Mutating a minibinder against a Rhizophagus SAM domain-containing protein

The target is a SAM domain-containing protein from Rhizophagus.

Target sequence: MSSSSTLADKVKEYETESLIKFLQKDPKLKHIEVGDGFFMRLEEEKITGDSFLKLTGWEFKKYGMTLGQALDLEEYIKRLGSVLVVNLEKCYV

Starting binder sequence: DNNLLVIANVPPNRKGVKLLVPEEEGYKPSAKIEKAVVYVDGKPLPESKYSVRVSDDGKTLIIDLDIKTKKQVEVEVFIYQQ

Backbone model:
């Protein structure tokens, strides 16, 4: 039985604040250049990680994203399920 | 897509840390690494302070961190592969 965890699984656990902090770190999201208004809208709408995973490009477009940004965000969300999270229990020197 | 988020807690009082991600931990060999970004306790580590490479047998991802720890820190490595 597979025991692997995906980034989508990790994101589902986030409350709004943690979601925003994570999104600000992810290079794939930085590449989209969504702007600070995007994060303010997520906070205003109290979007949790679980809710974020359910958004589509239509919602992003309604929130003022360009069509290109909205489509990129939709693809970003779809790709979170394919990112493997690897939790290492030890490090080496 | 062979993208990874690698998370490790690095003990205090360490210098020159290596993180090893073998196949049994979920690393899938053969992809070309497109981009890697490292955060230590949520703060970006400059690109000059880390490298990502593959072992000689191709089965282990090796992340070299030029860091010195005074306390335990959480390291997050975003790996983007073709």
């Amino acid at each position: 039985m597979s025991s692997s965890s995906t980034l989508a699984d990790k994101v589902k656990e986030y409350e709004t604040e943690s979601l925003i902090k994570f999104l600000q770190k992810d290079p794939k999201l930085k590449h989209i250049e969504v702007g600070d208004g995007f994060f303010m809208r997520l906070e205003e709408e109290k979007i949790t990680g679980d809710s974020f995973l359910k958004l589509t490009g239509w919602e992003f477009k309604k929130y003022g994203m360009t069509l290109g940004q909205a489509l990129d965000l939709e693809e970003y969300i779809k790709r979170l399920g394919s990112v493997l999270v690897v939790n290492l229990e030890k490090c080496y020197v | 897509d062979n993208n990874l988020l690698v998370i490790a807690n690095v003990p205090p009082n360490r210098k020159g840390v290596k993180l090893l991600v073998p196949e049994e931990e979920g690393y899938k060999p053969s992809a070309k690494i497109e981009k890697a970004v490292v955060y230590v306790d949520g703060k970006p580590l400059p690109e000059s302070k880390y490298s990502v490479r593959v072992s000689d047998d191709g089965k282990t991802l090796i992340i070299d961190l030029d860091i010195k720890t005074k306390k335990q820190v959480e390291v997050e490595v975003f790996i983007y592969q073709q």

Every structure and binding outcome described here is computed, and none has been measured.

Trial 1. The first mutation is K to F at position 18, in the binder's second strand, where the lysine lies against target Y92 and shares a backbone hydrogen bond with it. The substitution is predicted to enhance affinity, and the variant becomes the current lead. F18 keeps both interactions and also reaches target V93, while binder L5 picks up target V85. An aromatic ring probably covers the tyrosine and valine at the target's tail better than a flexible, charged chain does.

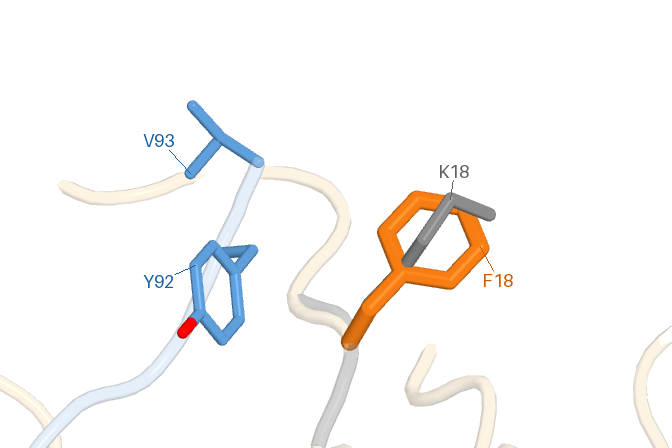
K to F at position 18 beside target Y92 and V93, with the old side chain in gray, the new one in orange and the target's residues in blue. Each close-up shows one of several predicted models, with close polar atoms joined by dashes; the text goes by what most predictions agree on, which may be fewer bonds.

Trial 2. The binder is changed by P to M at position 11, a loop site where the proline rests against target C91. What follows for modelled binding is impairment, so the proline stays. M11 only grazes C91, and binder L19 loses its contact with that cysteine too. Proline restricts the backbone, and its rigidity may help arrange the binder around C91.

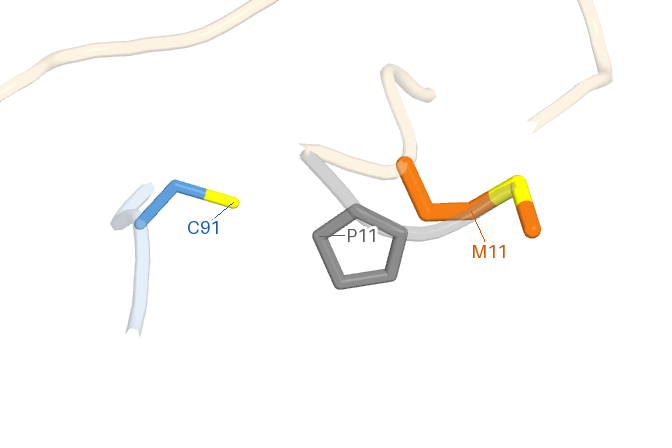
P to M at position 11, shown with target C91.

Trial 3. Two mutations are made together: K to G at position 35 and E to Y at position 76. Binder K35, in the third strand, leans on target P27, and binder E76, in the sixth, forms a salt bridge with target K25. Predicted binding by this variant trails that of the current lead, and neither mutation is kept. G35 makes no lasting contact, and Y76 lies against K25 without a charge to pair with it. Binder L5 also loses target K10, and binder Y80 loses its hydrogen bond to target D26. Either mutation could be responsible, since each removes an interaction.

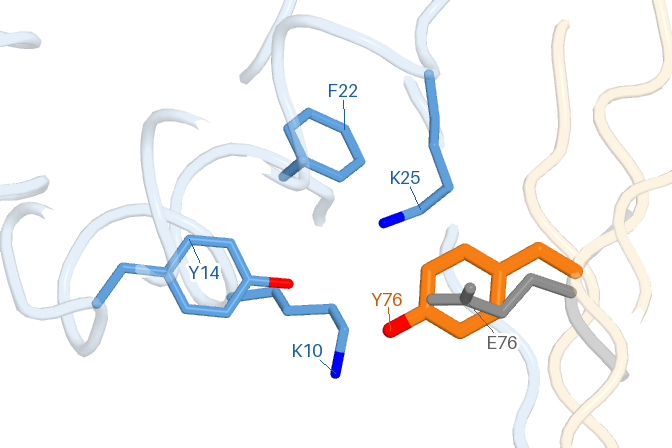
E to Y at position 76, shown with target K10, Y14, F22 and K25.

Trial 4. Next comes L to W at position 4, in the binder's first strand, where the leucine sits against target L84. In the prediction this seems to diminish affinity, and L4 is retained. W4 touches both L84 and V86 of the target, and binder A8 gains target L88, but binder L5 loses target V85. The bulky ring may shift the way the strand sits, so that the added contact brings no net benefit.

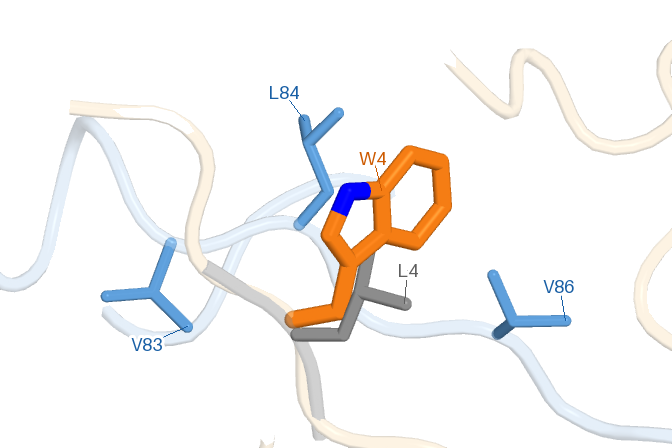
L to W at position 4, shown with target V83, L84 and V86.

Trial 5. This trial pairs E to F at position 76 with Y to V at position 80, both in the sixth strand. Binder E76 holds the salt bridge to target K25, while binder Y80 hydrogen-bonds to target D26 and covers P27 and K28. The pair weakens computed binding and is dropped. F76 meets target F22 and K25, but V80 hardly reaches P27 and K28. Elsewhere, binder L4 and E25 gain target V86, while binder L5 loses target K10 and binder V10 loses target C91. The new nonpolar contacts apparently fail to repay the lost salt bridge and hydrogen bond, though the cost cannot be divided between the mutations.

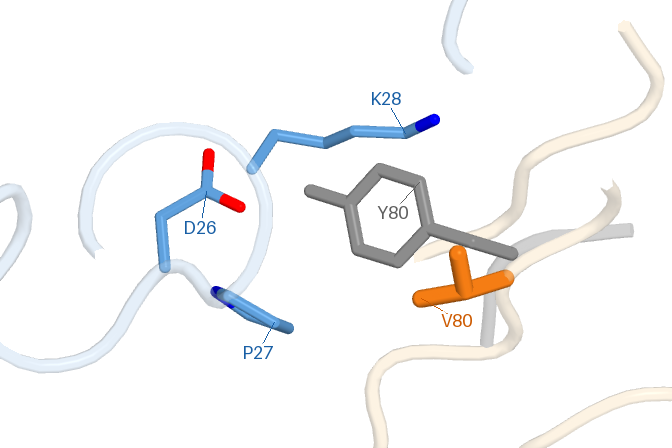
Y to V at position 80, shown with target D26, P27 and K28.

Trial 6. The mutations are L to S at position 5 and Y to Q at position 27. Binder L5, in the first strand, contacts target K10 and V85 and makes backbone hydrogen bonds with L84 and V86. Binder Y27, in a loop, rests on target L84. The double substitution sharply reduces predicted affinity, and the current lead stands. No reliable bound arrangement emerges, so there are no new contacts to inspect. Both mutations put smaller, polar side chains against a largely hydrophobic target strand, which is a plausible cause, but neither is tested alone.

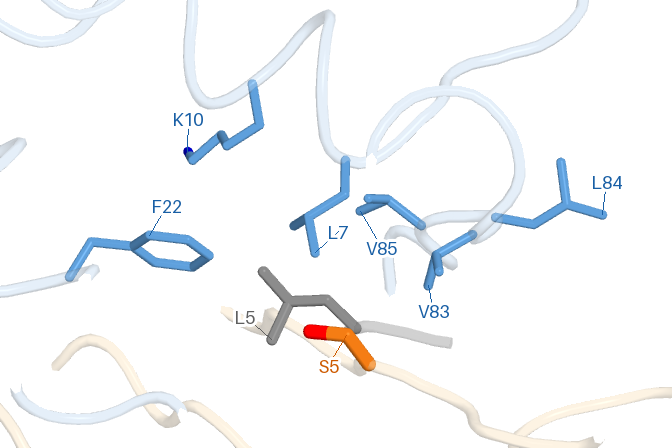
L to S at position 5, shown with target L7, K10, F22, V83, L84 and V85.

Trial 7. The binder is changed by N to L at position 3. This asparagine, at the start of the first strand, touches target V83 and makes a backbone hydrogen bond with target L84. The computed result is a large impairment, and N3 stays. Binder L3 still touches V83, but the backbone bond is gone. Although leucine looks like a natural partner for valine, the short, polar asparagine may better suit the geometry at this end of the paired strands.

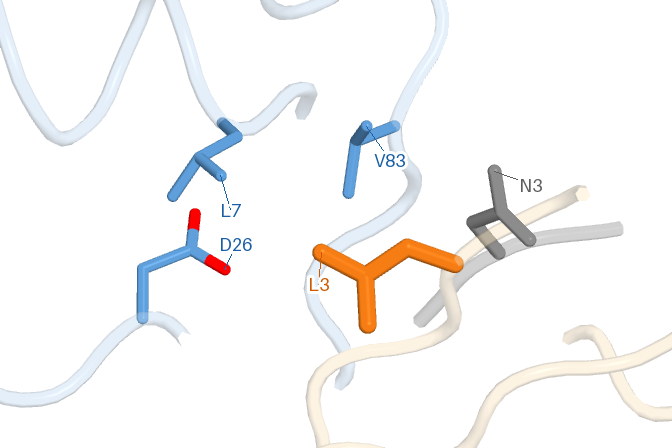
N to L at position 3, shown with target L7, D26 and V83.

Trial 8. Two loop mutations are combined: E to M at position 24 and G to D at position 42. Binder E24 only brushes target S4, and binder G42 only brushes target K25. Predicted binding by this variant surpasses that of the current lead, and both mutations are carried forward. M24 lies against target L84 and V86, and D42 forms salt bridges with target K21 and K25. Each matches its surroundings, with a nonpolar chain on a hydrophobic strand and an acid beside lysines on a helix. Either or both may account for the gain.

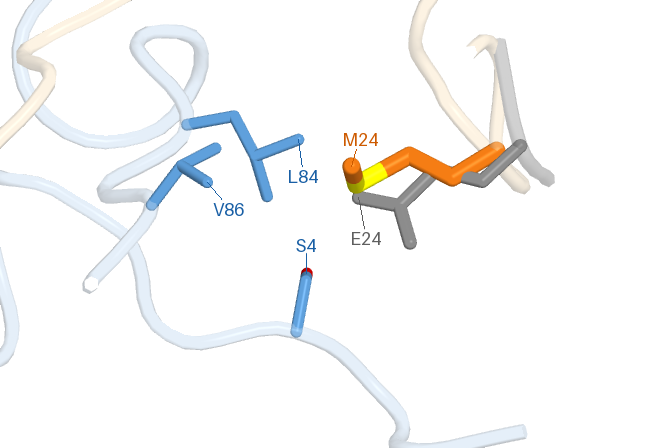
E to M at position 24, shown with target S4, L84 and V86.

Trial 9. The mutation is K to E at position 35, where the binder's lysine leans on target P27. This seems to enhance modelled affinity, and the variant becomes the current lead. E35 preserves the P27 contact and adds target H31, which it both touches and hydrogen-bonds. The bond is a likely source of the gain, and a negative charge may also suit a stretch of the target that carries K28 and K30.

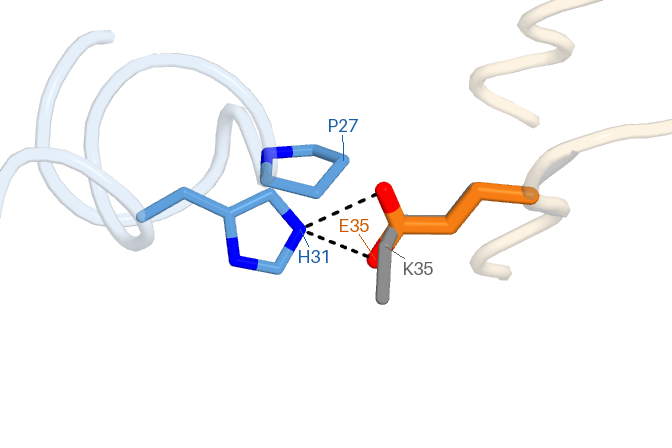
K to E at position 35, shown with target P27 and H31.

Trial 10. The same site now receives E to Y at position 35, replacing the glutamate that contacts target P27 and hydrogen-bonds to target H31. This weakens predicted binding, so E35 remains. Y35 spreads over target P27, K28 and H31 but makes no hydrogen bond to the histidine. The comparison suggests that an acidic hydrogen-bond partner is worth more here than broader coverage.

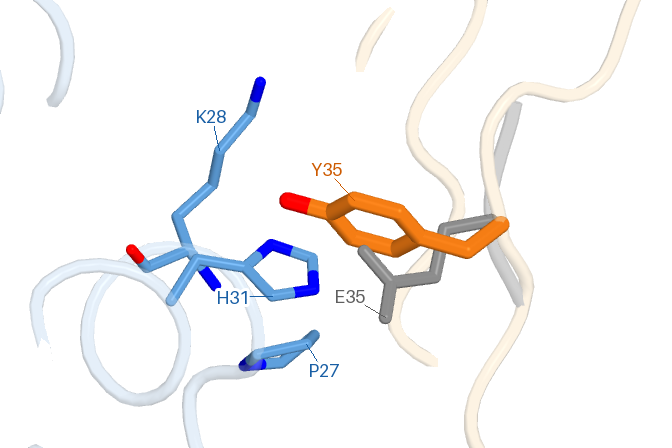
E to Y at position 35, shown with target P27, K28 and H31.

Trial 11. This trial makes E to R at position 76, reversing the charge of the binder residue paired with target K25. The substitution reduces computed affinity and is set aside. The salt bridge disappears, and R76 puts its positive charge near target K10. Binder D42 gains packing against K25, but binder L5 loses K10, as it does in the variants with tyrosine or phenylalanine at position 76. Taken together, these results suggest that an acid fits best near these target lysines.

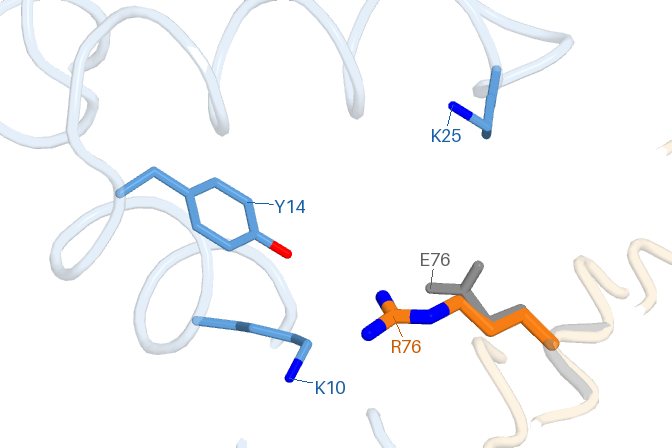
E to R at position 76, shown with target K10, Y14 and K25.

Trial 12. The binder is changed by V to A at position 17, in the second strand, where the valine contacts target C91. The prediction shows essentially no net effect on binding, and the current lead keeps V17. A17 makes only glancing contact with target C91, Y92 and V93. Binder F18 loses V93, while binder P11 settles against C91, so the small losses and gains may cancel.

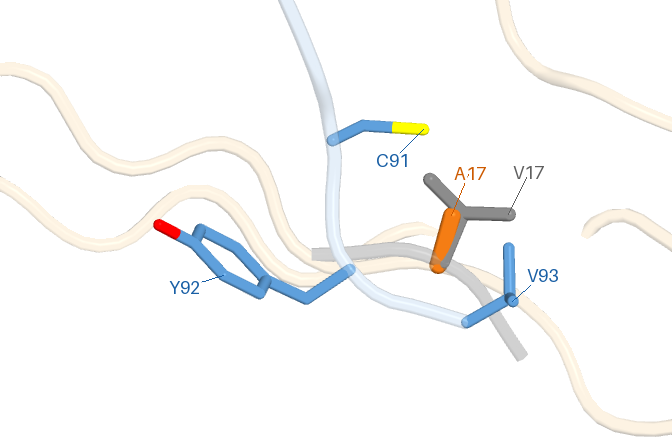
V to A at position 17, shown with target C91, Y92 and V93.

Trial 13. The mutation is R to Q at position 14, in a binder loop where the arginine lies against target V93. Modelled binding by the variant resembles that of the current lead, which stays in place. Q14 scarcely reaches V93, suggesting that this contact with the target's last residue contributes little.

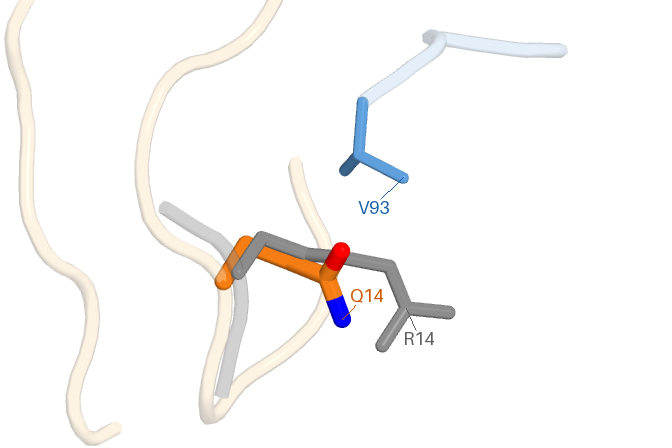
R to Q at position 14, shown with target V93.

Trial 14. Here N to I at position 3 is combined with E to R at position 76. Binder N3 touches target V83 and bonds to the backbone of L84, while binder E76 pairs with target K25. The combination seems to diminish predicted affinity severely, and it is discarded. The complex cannot be modelled with confidence. Arginine at position 76 costs less by itself, so the isoleucine probably adds to the damage, in keeping with the result for leucine at position 3.

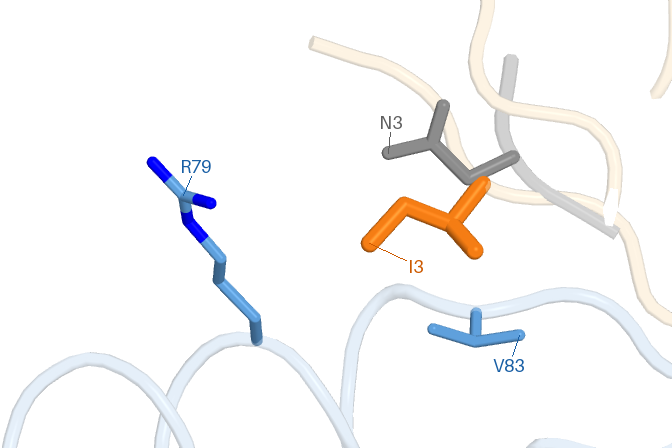
N to I at position 3, shown with target R79 and V83.

Trial 15. The mutation is L to R at position 5, where the binder's leucine contacts target K10 and V85 and pairs through its backbone with L84 and V86. This greatly weakens computed binding, and L5 is kept. R5 preserves the backbone bonds, but its side chain now meets target L7 and F22, hydrogen-bonds to target Y14 and brings a positive charge close to target K25. Binder I7 also loses target K10. Charge repulsion and the loss of leucine's fit probably outweigh the new bond. As the serine variant also hints, this site appears to prefer a nonpolar residue.

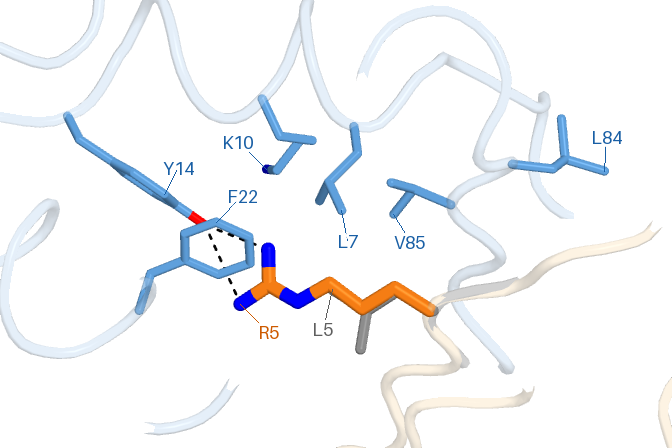
L to R at position 5, shown with target L7, K10, Y14, F22, L84 and V85.

Trial 16. This trial makes R to P at position 14, replacing the binder's loop arginine that rests on target V93. The substitution is about neutral with respect to predicted affinity and is not adopted. P14 has no consistent contact with the target, while binder P11 gains target C91. Since glutamine and proline are both tolerated, the arginine is probably dispensable.

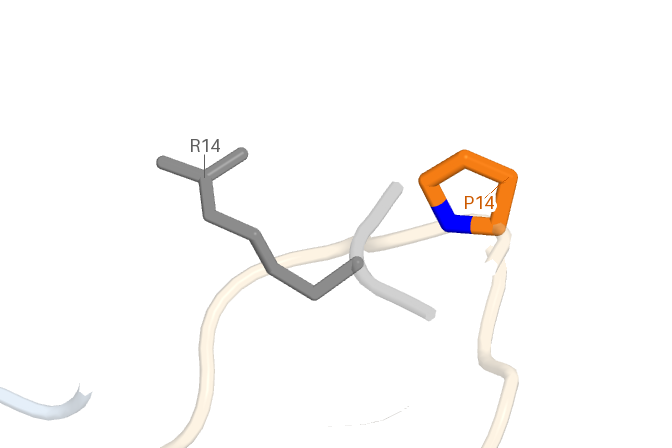
R to P at position 14, with the old binder laid onto the new pose and no target residue near enough to be drawn.

Trial 17. The binder is changed by V to K at position 10, at the end of the first strand, where the valine touches target C91. What follows for modelled binding is a large impairment, so V10 stays. The binder adopts a different pose, in which the new lysine has no stable contact with the target. A long, charged chain may be hard to accommodate in the nonpolar cluster around C91, though the altered pose makes any local explanation tentative.

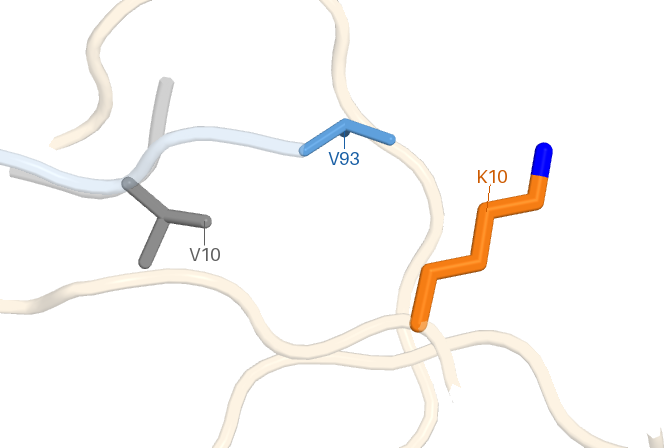
V to K at position 10, shown with target V93 and with the old binder laid onto the new pose.

Trial 18. The mutation is N to Q at position 3, lengthening the binder residue that touches target V83 and bonds to the backbone of target L84. Predicted binding by the variant trails that of the current lead, and N3 is retained. Q3 keeps both interactions, so the contacts do not explain the loss. The penalty is smaller than with leucine, which suggests that polarity helps here but that asparagine's exact size matters as well.

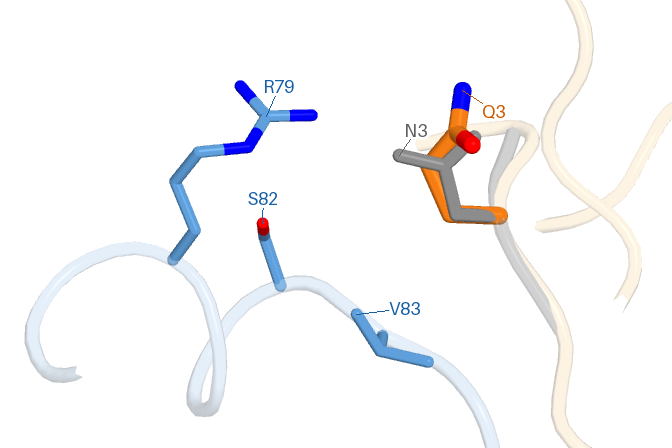
N to Q at position 3, shown with target R79, S82 and V83.

The best design is the lead established in trial 9. It carries K to F at position 18, E to M at position 24, K to E at position 35 and G to D at position 42. It is predicted to bind far better than the starting design, and its interface is modelled with confidence.

Final binder sequence: DNNLLVIANVPPNRKGVFLLVPEMEGYKPSAKIEEAVVYVDDKPLPESKYSVRVSDDGKTLIIDLDIKTKKQVEVEVFIYQQ

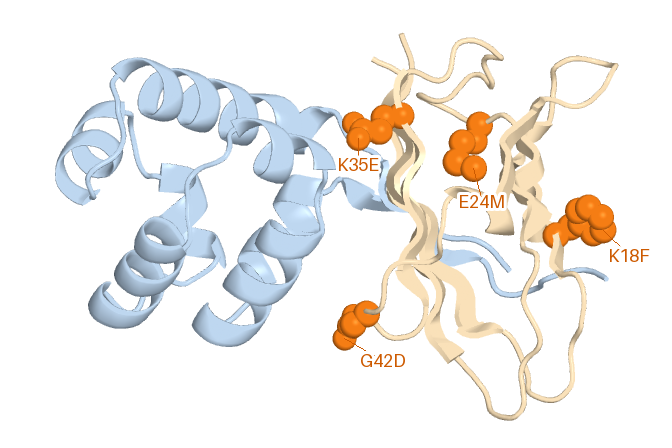
The whole final complex, with the target in pale blue, the binder in pale orange and the side chains that differ from the start as orange spheres.

The predictions favor a binder that pairs its first strand with the target's strand from L84 to L88, using the backbones of binder positions 3, 5 and 7. Position 3 does best with asparagine, and positions 4 and 5 with leucine. Toward the target's tail, the models favor nonpolar V10 and rigid P11 on the binder near target C91, and an aromatic ring at position 18 against target Y92 and V93. Positions 14 and 17 tolerate the replacements tried.

Against the target's lysine-rich helical surface, the predictions favor acids: binder E76 for target K25, and binder E35 for target H31. Binder D42, facing target K21 and K25, and nonpolar binder M24, on target V86, are favored as a pair. Binder F78 and Y80 cover the region around target P27 in the final model, with Y80 hydrogen-bonding to target D26, though neither is tested alone.

The changes to avoid, according to these models, are positive charges at binder positions 5, 10 and 76, branched hydrophobic residues at position 3, tryptophan at position 4, and aromatic rings that add contact at the price of a hydrogen bond or salt bridge.